# Antibody replacements at a charged loop of human FAN

The site on human protein FAN (NSMAF) posed a mixed chemical problem. One loop placed leucine, methionine and proline beside arginine, with more basic and acidic side chains nearby. An antibody Fv had to cover the nonpolar surface while compensating polar groups for the water they would lose.

Target sequence: NISEKLHMECKAEMVTPLVTNPGHVCITDTNLYFQPLNGYPKPVVQITLQDVRRIYKRRHGLMPLGLEVFCTEDDLCSDIYLKFYEPQDRDDLYFYIA

Starting Fv: VH: EVQLVESGGGLVQPGGSLRLSCAASGFTFSSYYMNWVRQAPGKGLEWVSAISGSYGSTYYADSVKGRFTISRDNSKNTLYLQMNSLRAEDTAVYYCAKGYEWGNYAEFDYWGQGTMVTVSS VL: DIQMTQSPSSLSASVGDRVTITCRASQSISDYLNWYQQKPGKAPKLLIYAASSLQSGVPSRFSGSGSGTDFTLTISSLQPEDFATYYCQQDMTLLTFGQGTRLEIK

Co-folded model of the target and the binder:
Amino acid sequence: NISEKLHMECKAEMVTPLVTNPGHVCITDTNLYFQPLNGYPKPVVQITLQDVRRIYKRRHGLMPLGLEVFCTEDDLCSDIYLKFYEPQDRDDLYFYIA
Amino acid sequence: EVQLVESGGGLVQPGGSLRLSCAASGFTFSSYYMNWVRQAPGKGLEWVSAISGSYGSTYYADSVKGRFTISRDNSKNTLYLQMNSLRAEDTAVYYCAKGYEWGNYAEFDYWGQGTMVTVSS
Amino acid sequence: DIQMTQSPSSLSASVGDRVTITCRASQSISDYLNWYQQKPGKAPKLLIYAASSLQSGVPSRFSGSGSGTDFTLTISSLQPEDFATYYCQQDMTLLTFGQGTRLEIK
């Protein structure tokens, strides 16, 4: 949509029970997006920020690189876990969502 | 009533080995990072090693990599440090310290009283 | 590796004084900094985490401030039980302690 303003974009990984999927995270005024890297045929994950119920910072390894995003219990919104490569990127994204 | 009790310290010759233990009680041991921190006589604190509760991932300071092995037995609520190829500079009080595994920060909120390791001929 | 440098290495102060101890990181660590107090023959005790958050049970005369590379521990009115060695510790990339600041009675 022409009304969305991009606030930030960074590399990250989406962690699932079976695999870790590298890609790009971006956040706008209204949405959080995760786009898997080329060669991974999954669709872009989109989460409306209004549907975010809770977010938690997590340590991944001994480093502050994890972010858990919990959505409403709607069938169309899934909880996700993102692992960042740099602590500042994780903290910046947390700031925009919180 | 978190309690951490270290044991296994003593006098050992250079090149020798020693195994430290830390008995934990008063918290869900398997849910926390556990750490070893040492302090040479009259000197400051030096982080040595950490082990996660969830997957047993291990981390070491460069000064001990390849010589020390951290492990845990969650069924016994016990943390271990196997120290091999000991050197005079490993002489220190060794503390067991509890850190958070989940959450944003890794501060050490509870410490044991330490066990002394002396490496001397 | 992130190096943590404390200033001063030691200081003398009187009961009632305002005391300030600083800690500098070799690179930005945001607010990933903790402060500990250690008395002779005892294990360290956590005072401050996340640069400025006071640990439960720690007197309110202790406070922490700073972010990035420069951090300060302040004791607003020194008490006899505060004479100890103080350590900062970063927890952003592994775990590194400063060399310590010994606070002595004047």
């Amino acid at each position: 949509n022409i009304s969305e303003k991009l606030h930030m974009e960074c590399k990250a990984e989406m962690v699932t029970p079976l695999v870790t999927n590298p890609g790009h995270v971006c956040i706008t005024d209204t949405n959080l997006y995760f786009q898997p890297l080329n060669g991974y045929p999954k669709p872009v994950v989109q989460i409306t920020l209004q549907d975010v119920r809770r977010i938690y910072k997590r340590r991944h390894g001994l480093m502050p690189l994890g972010l858990e995003v919990f959505c409403t219990e709607d069938d169309l919104c899934s909880d996700i876990y993102l692992k960042f490569y740099e602590p500042q990127d994780r903290d910046d994204l947390y700031f925009y969502i919180a | 009533e978190v309690q951490l009790v270290e044991s296994g310290g003593g006098l050992v010759q250079p090149g020798g080995s020693l195994r430290l233990s830390c008995a934990a009680s008063g918290f869900t041991f398997s849910s926390y990072y556990m750490n070893w921190v040492r302090q040479a006589p009259g000197k400051g604190l030096e982080w040595v090693s950490a082990i996660s509760g969830s997957y047993g991932s291990t981390y070491y300071a460069d000064s001990v990599k390849g010589r020390f092995t951290i492990s845990r037995d969650n069924s016994k609520n016990t943390l271990y440090l196997q120290m091999n190829s000991l050197r005079a500079e490993d002489t220190a009080v060794y503390y067991c310290a509890k850190g958070y595994e989940w959450g944003n920060y890794a501060e050490f909120d509870y410490w044991g009283q330490g066990t002394m390791v002396t490496v001397s001929s | 590796d992130i190096q943590m440098t404390q200033s001063p290495s030691s200081l003398s102060a009187s009961v009632g004084d305002r005391v300030t101890i600083t800690c500098r990181a070799s690179q930005s660590i945001s607010d990933y900094l903790n402060w500990y107090q250690q008395k002779p023959g005892k294990a360290p005790k956590l005072l401050i985490y996340a640069a400025s958050s006071l640990q439960s049970g720690v007197p309110s005369r202790f406070s922490g401030s700073g972010s990035g590379t420069d951090f300060t521990l302040t004791i607003s009115s020194l008490q006899p039980e505060d004479f100890a060695t103080y350590y900062c510790q970063q927890d952003m990339t592994l775990l590194t302690f400063g060399q310590g600041t010994r606070l002595e009675i004047k």

All structures and changes in binding described here were computed, and none was measured. The prefixes H: and L: mark the antibody's heavy and light chains, target residues carry no prefix, and numbering is sequential along each chain.

## Round 1: L:Met92 to Phe

Replacing L:Met92 with Phe in CDR-L3 probably decreased predicted affinity. Both side chains rested against Pro87. Elsewhere, L:Thr93 gained contact with Met63, while L:Tyr32 lost its hydrogen bond to target Asp91. The ring reached no new partner, so the lost bond may have tipped the balance. The starting Fv remained the working design.

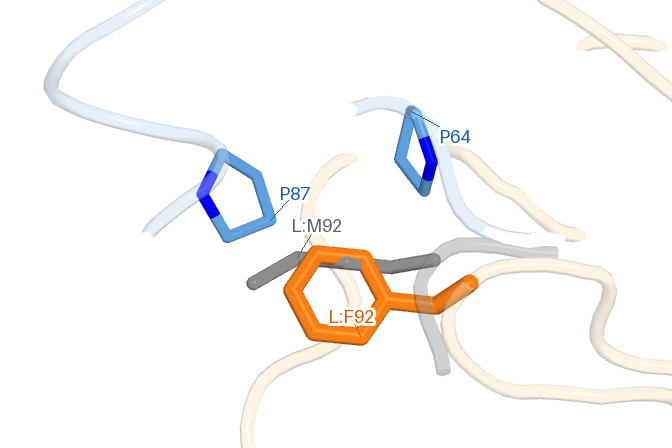
L:Met92 to Phe beside Pro64 and Pro87, with the old side chain gray, the new one orange and target residues blue. The close-ups each come from a single predicted structure, whose polar contacts are dashed; a bond that most other predictions lack is treated as absent in the text.

## Round 2: H:Asn104 to Glu

Computed binding went down when H:Asn104, in CDR-H3, became Glu. The asparagine had touched Lys57, made a backbone hydrogen bond to Arg59 and hydrogen-bonded to Arg90. An acid might have suited these basic neighbours, but the variant could not be placed reliably. Glutamate's extra length was one possible cause, and Asn stayed.

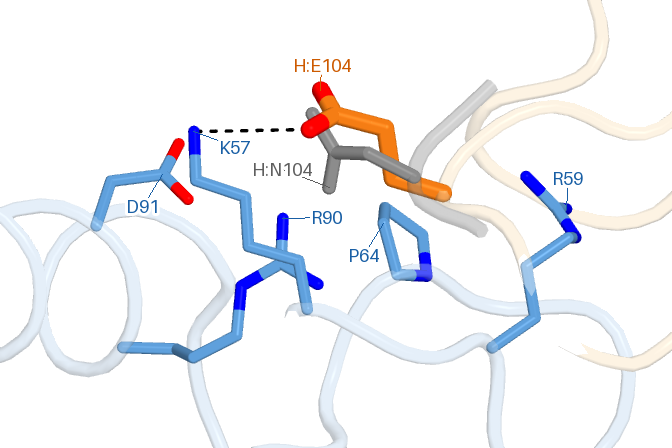
H:Asn104 to Glu, shown with Lys57, Arg59 and Arg90.

## Round 3: L:Asp91 to Gly

The replacement of L:Asp91 with Gly in CDR-L3 scored slightly below the working design and was dropped. The backbone hydrogen bond to Arg59 survived removal of the side chain, which may explain the small cost. Nearby, L:Leu94 lost contact with Leu62 as L:Thr93 met Met63.

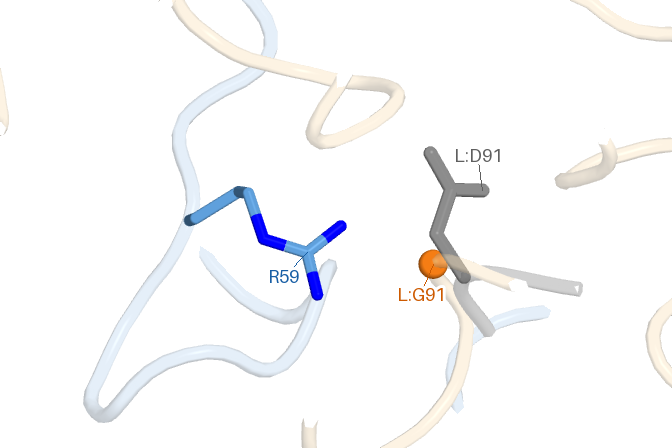
L:Asp91 to Gly next to Arg59.

## Round 4: L:Met92 to Trp

With L:Met92 changed to Trp, predicted affinity increased. The indole kept the contact with Pro87 and extended to Gln88 in the same helix. L:Thr93 also gained contact with Met63, but that had happened with Phe too, so the broader reach of tryptophan was the likelier explanation. L:Trp92 entered the working design.

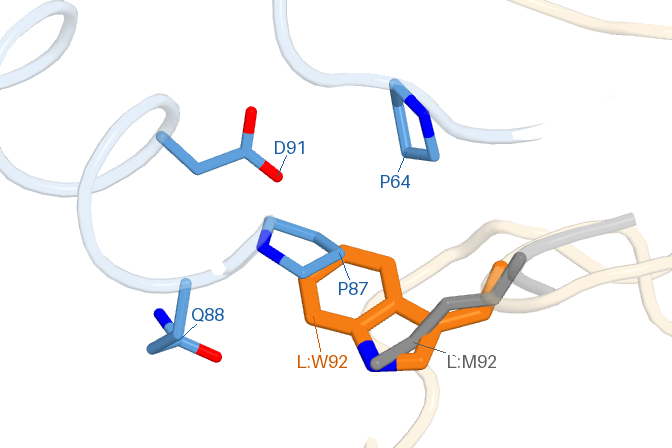
L:Met92 to Trp among target residues Pro64, Pro87, Gln88 and Asp91.

## Round 5: L:Thr93 to Gln

Changing L:Thr93 to Gln in CDR-L3 left computed binding about the same. Glutamine lay against Met63 as threonine had, and its amide found no new partner. The replacement was not kept.

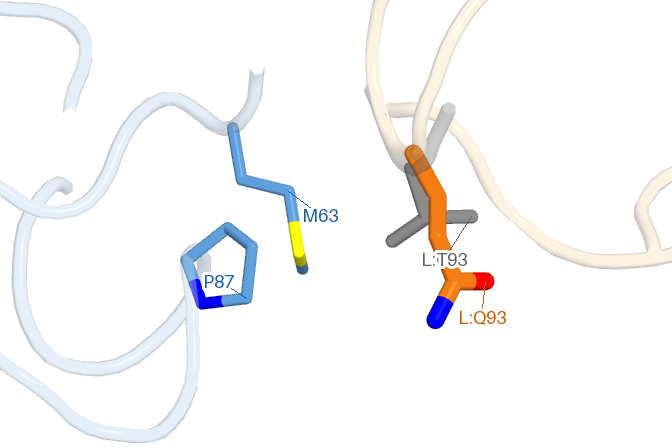
L:Thr93 to Gln near Met63 and Pro87.

## Round 6: L:Thr93 to His

L:Thr93 to His scored roughly level with the working design. The imidazole preserved the Met63 contact and added nothing, suggesting that this contact tolerated quite different shapes. Threonine stayed.

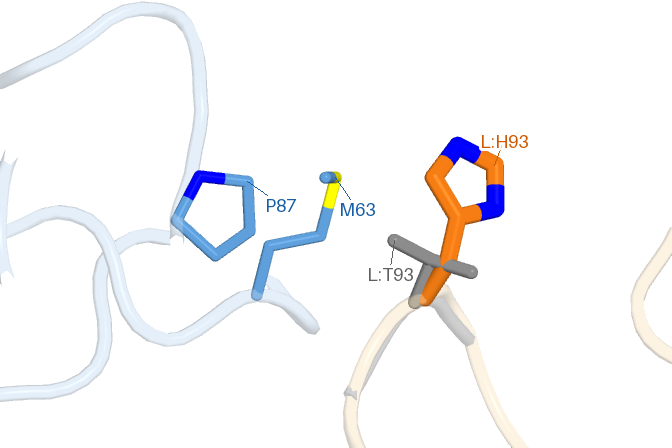
L:Thr93 to His, shown with Met63 and Pro87.

## Round 7: L:Thr93 to Arg

Computed binding went up on replacing L:Thr93 with Arg. Arginine still touched Met63 and also formed a salt bridge with Glu86. Since Thr, Gln and His had all made the methionine contact, the gain probably came from a positive charge on a chain long enough to reach the acid. L:Arg93 was carried forward.

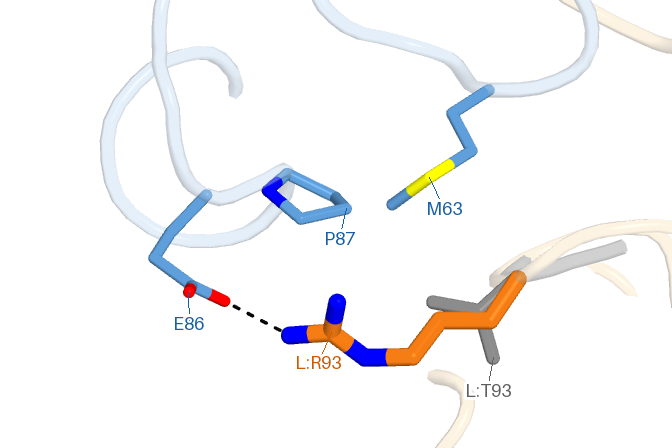
L:Thr93 to Arg beside Met63, Glu86 and Pro87.

## Round 8: L:Tyr32 to Met

Predicted affinity decreased sharply when L:Tyr32, in CDR-L1, became Met. Tyrosine had lain against Pro64 while hydrogen-bonding to target Arg90 and Asp91. The variant gave no dependable model of the complex, but a flexible thioether seemed a poor substitute for a rigid ring bearing a hydroxyl. Tyrosine was retained.

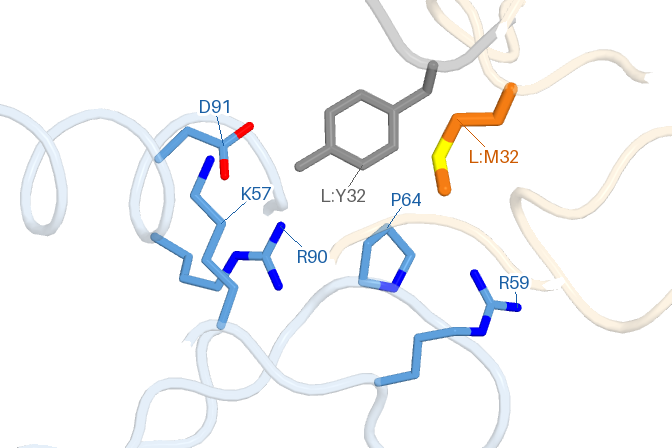
L:Tyr32 to Met, with target residues including Pro64, Arg90 and Asp91.

## Round 9: H:Asn104 to Asp and H:Ala106 to Tyr

Two CDR-H3 replacements, H:Asn104 to Asp and H:Ala106 to Tyr, together scored above the working design. Aspartate kept the Lys57 contact and the backbone bond to Arg59, and turned the hydrogen bond with Arg90 into a salt bridge. Unlike glutamate, it supplied charge without added length. H:Tyr106 covered both Arg59 and Leu62, where alanine had reached only Arg59.

The surroundings shifted too. H:Tyr100 came against Arg59 and hydrogen-bonded to the Gly61 backbone, and L:Asp91 formed a salt bridge with Arg59. In exchange, H:Tyr33 left Leu62, H:Tyr59 left Gly61, and L:Tyr32 lost its bond to target Asp91. Both replacements were kept, though neither could be credited separately.

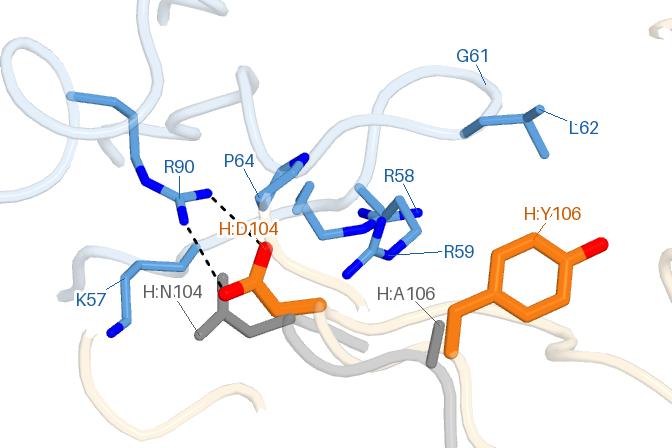
H:Asn104 to Asp and H:Ala106 to Tyr, shown with Lys57, Arg59, Gly61, Leu62 and Arg90.

## Round 10: L:Trp92 to Met

Returning L:Trp92 to Met sent computed binding far down. In the working design, the indole now spanned target Pro87, Gln88 and Asp91, whereas methionine touched Pro64 and Pro87. H:Tyr100 also lost its contacts with Arg59 and Gly61. H:Tyr33 traded its packing against Gly61 for a hydrogen bond to that residue's backbone and, along with H:Ala50, met Leu62. These gains apparently could not offset the losses, which supported the value of a broad ring on the helix. Tryptophan stayed.

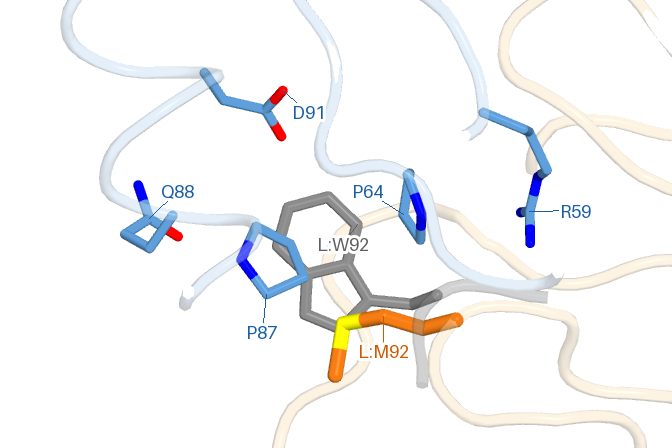
L:Trp92 to Met beside target Pro64, Pro87, Gln88 and Asp91.

## Round 11: L:Tyr32 to Glu

L:Tyr32 to Glu scored far below the working design and was set aside. Tyrosine had been contacting Pro64 and hydrogen-bonding to Arg90. A carboxylate could in principle pair with arginine, but would offer proline little nonpolar surface. That reading remained tentative because the variant's placement was uncertain.

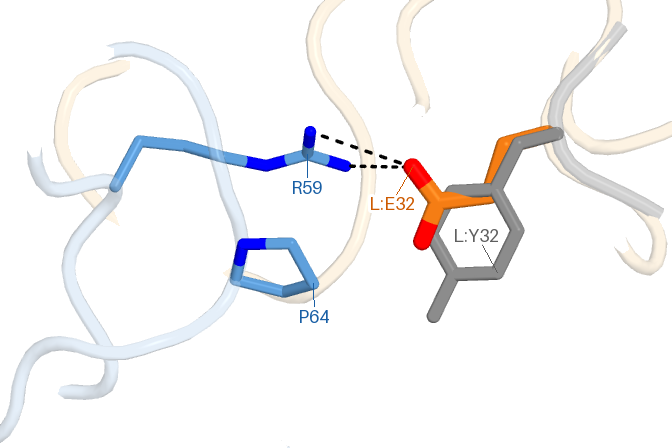
L:Tyr32 to Glu near Arg59 and Pro64, with the old binder superimposed on the new pose.

## Round 12: L:Tyr32 to Val

A large decrease in predicted affinity followed the change of L:Tyr32 to Val. No trustworthy binding geometry emerged. Valine was nonpolar, but probably too short to replace the ring against Pro64, and its side chain could not hydrogen-bond to Arg90. The working design was unchanged.

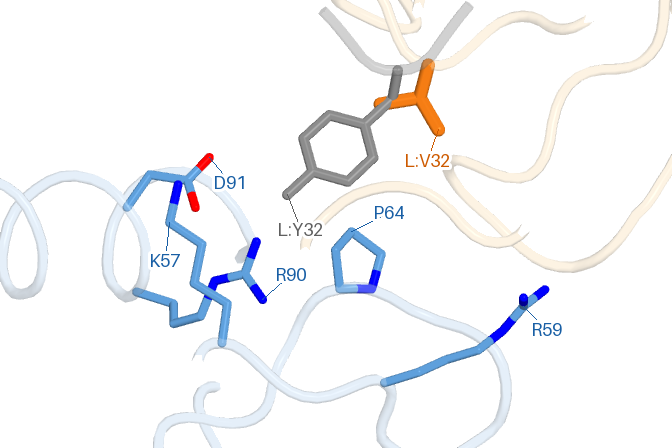
L:Tyr32 to Val, shown with Arg59, Pro64 and Arg90.

## Round 13: H:Tyr59 to Ser and L:Arg93 to Met

When H:Tyr59 to Ser in CDR-H2 was combined with L:Arg93 to Met, computed binding went down steeply. Serine only grazed Leu62, against which tyrosine had rested. Methionine kept the Met63 contact but gave up the Glu86 salt bridge.

H:Tyr100 also lost its hold on Arg59 and Gly61, and the salt bridge from L:Asp91 to Arg59 disappeared. H:Tyr33 and H:Ala50 gained contact with Leu62, and H:Trp102 made a backbone hydrogen bond to Arg58. Either replacement, or both, could have caused the decline, and neither was kept.

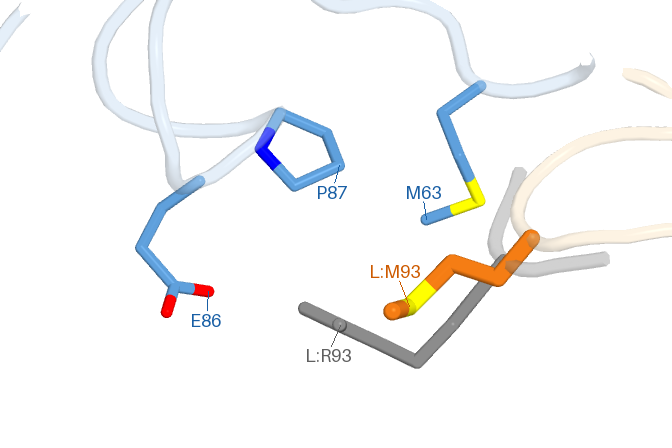
L:Arg93 to Met beside Met63, Glu86 and Pro87.

## Round 14: L:Tyr32 to Phe

Replacing L:Tyr32 with Phe greatly decreased predicted affinity, so tyrosine stayed. Phenylalanine retained a ring that could have met Pro64 and lacked only the hydroxyl. This suggested that the hydrogen bond to Arg90 mattered, consistent with the Met, Glu and Val results, although this complex was also too uncertain to show its contacts.

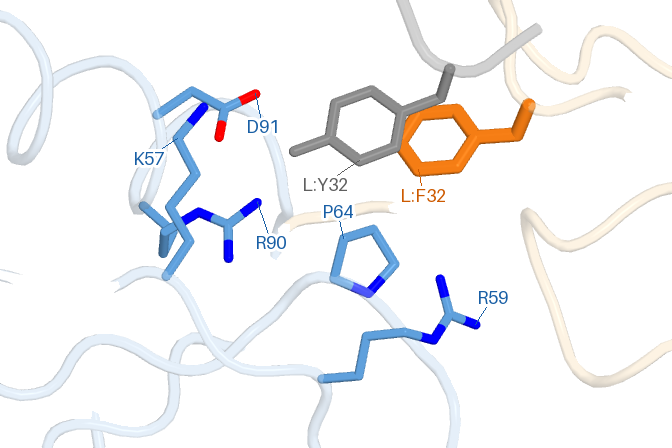
L:Tyr32 to Phe, with target residues including Pro64, Arg90 and Asp91.

## The resulting design and what the site favored

The best design was the one from round 9, which scored far above the start. It carried L:Met92 to Trp, L:Thr93 to Arg, H:Asn104 to Asp and H:Ala106 to Tyr.

Final Fv: VH: EVQLVESGGGLVQPGGSLRLSCAASGFTFSSYYMNWVRQAPGKGLEWVSAISGSYGSTYYADSVKGRFTISRDNSKNTLYLQMNSLRAEDTAVYYCAKGYEWGDYYEFDYWGQGTMVTVSS VL: DIQMTQSPSSLSASVGDRVTITCRASQSISDYLNWYQQKPGKAPKLLIYAASSLQSGVPSRFSGSGSGTDFTLTISSLQPEDFATYYCQQDWRLLTFGQGTRLEIK

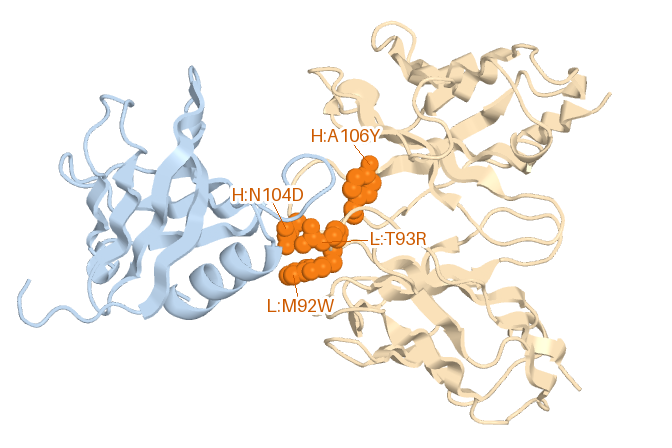
The whole final complex, with the target pale blue, the binder pale orange and side chains that differ from the start as orange spheres.

On the light chain, the predictions favored both the ring and the hydroxyl of L:Tyr32 facing Pro64 and Arg90, the broad aromatic surface of L:Trp92 over the Pro87 helix, and the long cation of L:Arg93 reaching Glu86. L:Asp91, which ended up paired with Arg59, had been slightly preferred to glycine.

On the heavy chain, they favored a short acid, H:Asp104, at Arg90 together with an aromatic, H:Tyr106, across Arg59 and Leu62. The modelled loop was further held by H:Tyr100 and by a backbone bond from H:Gly103 to Arg59, while H:Trp47, H:Tyr59 and L:Leu94 surrounded Leu62. None of these supporting residues was varied alone.

The predictions argued against replacing L:Tyr32 even with Phe, shrinking L:Trp92, putting the longer glutamate at H:104, or giving up the H:Tyr59 ring and the L:Arg93 charge together. Overall, they favored aromatic cover for the nonpolar patches, bordered by complementary charges on side chains of suitable length.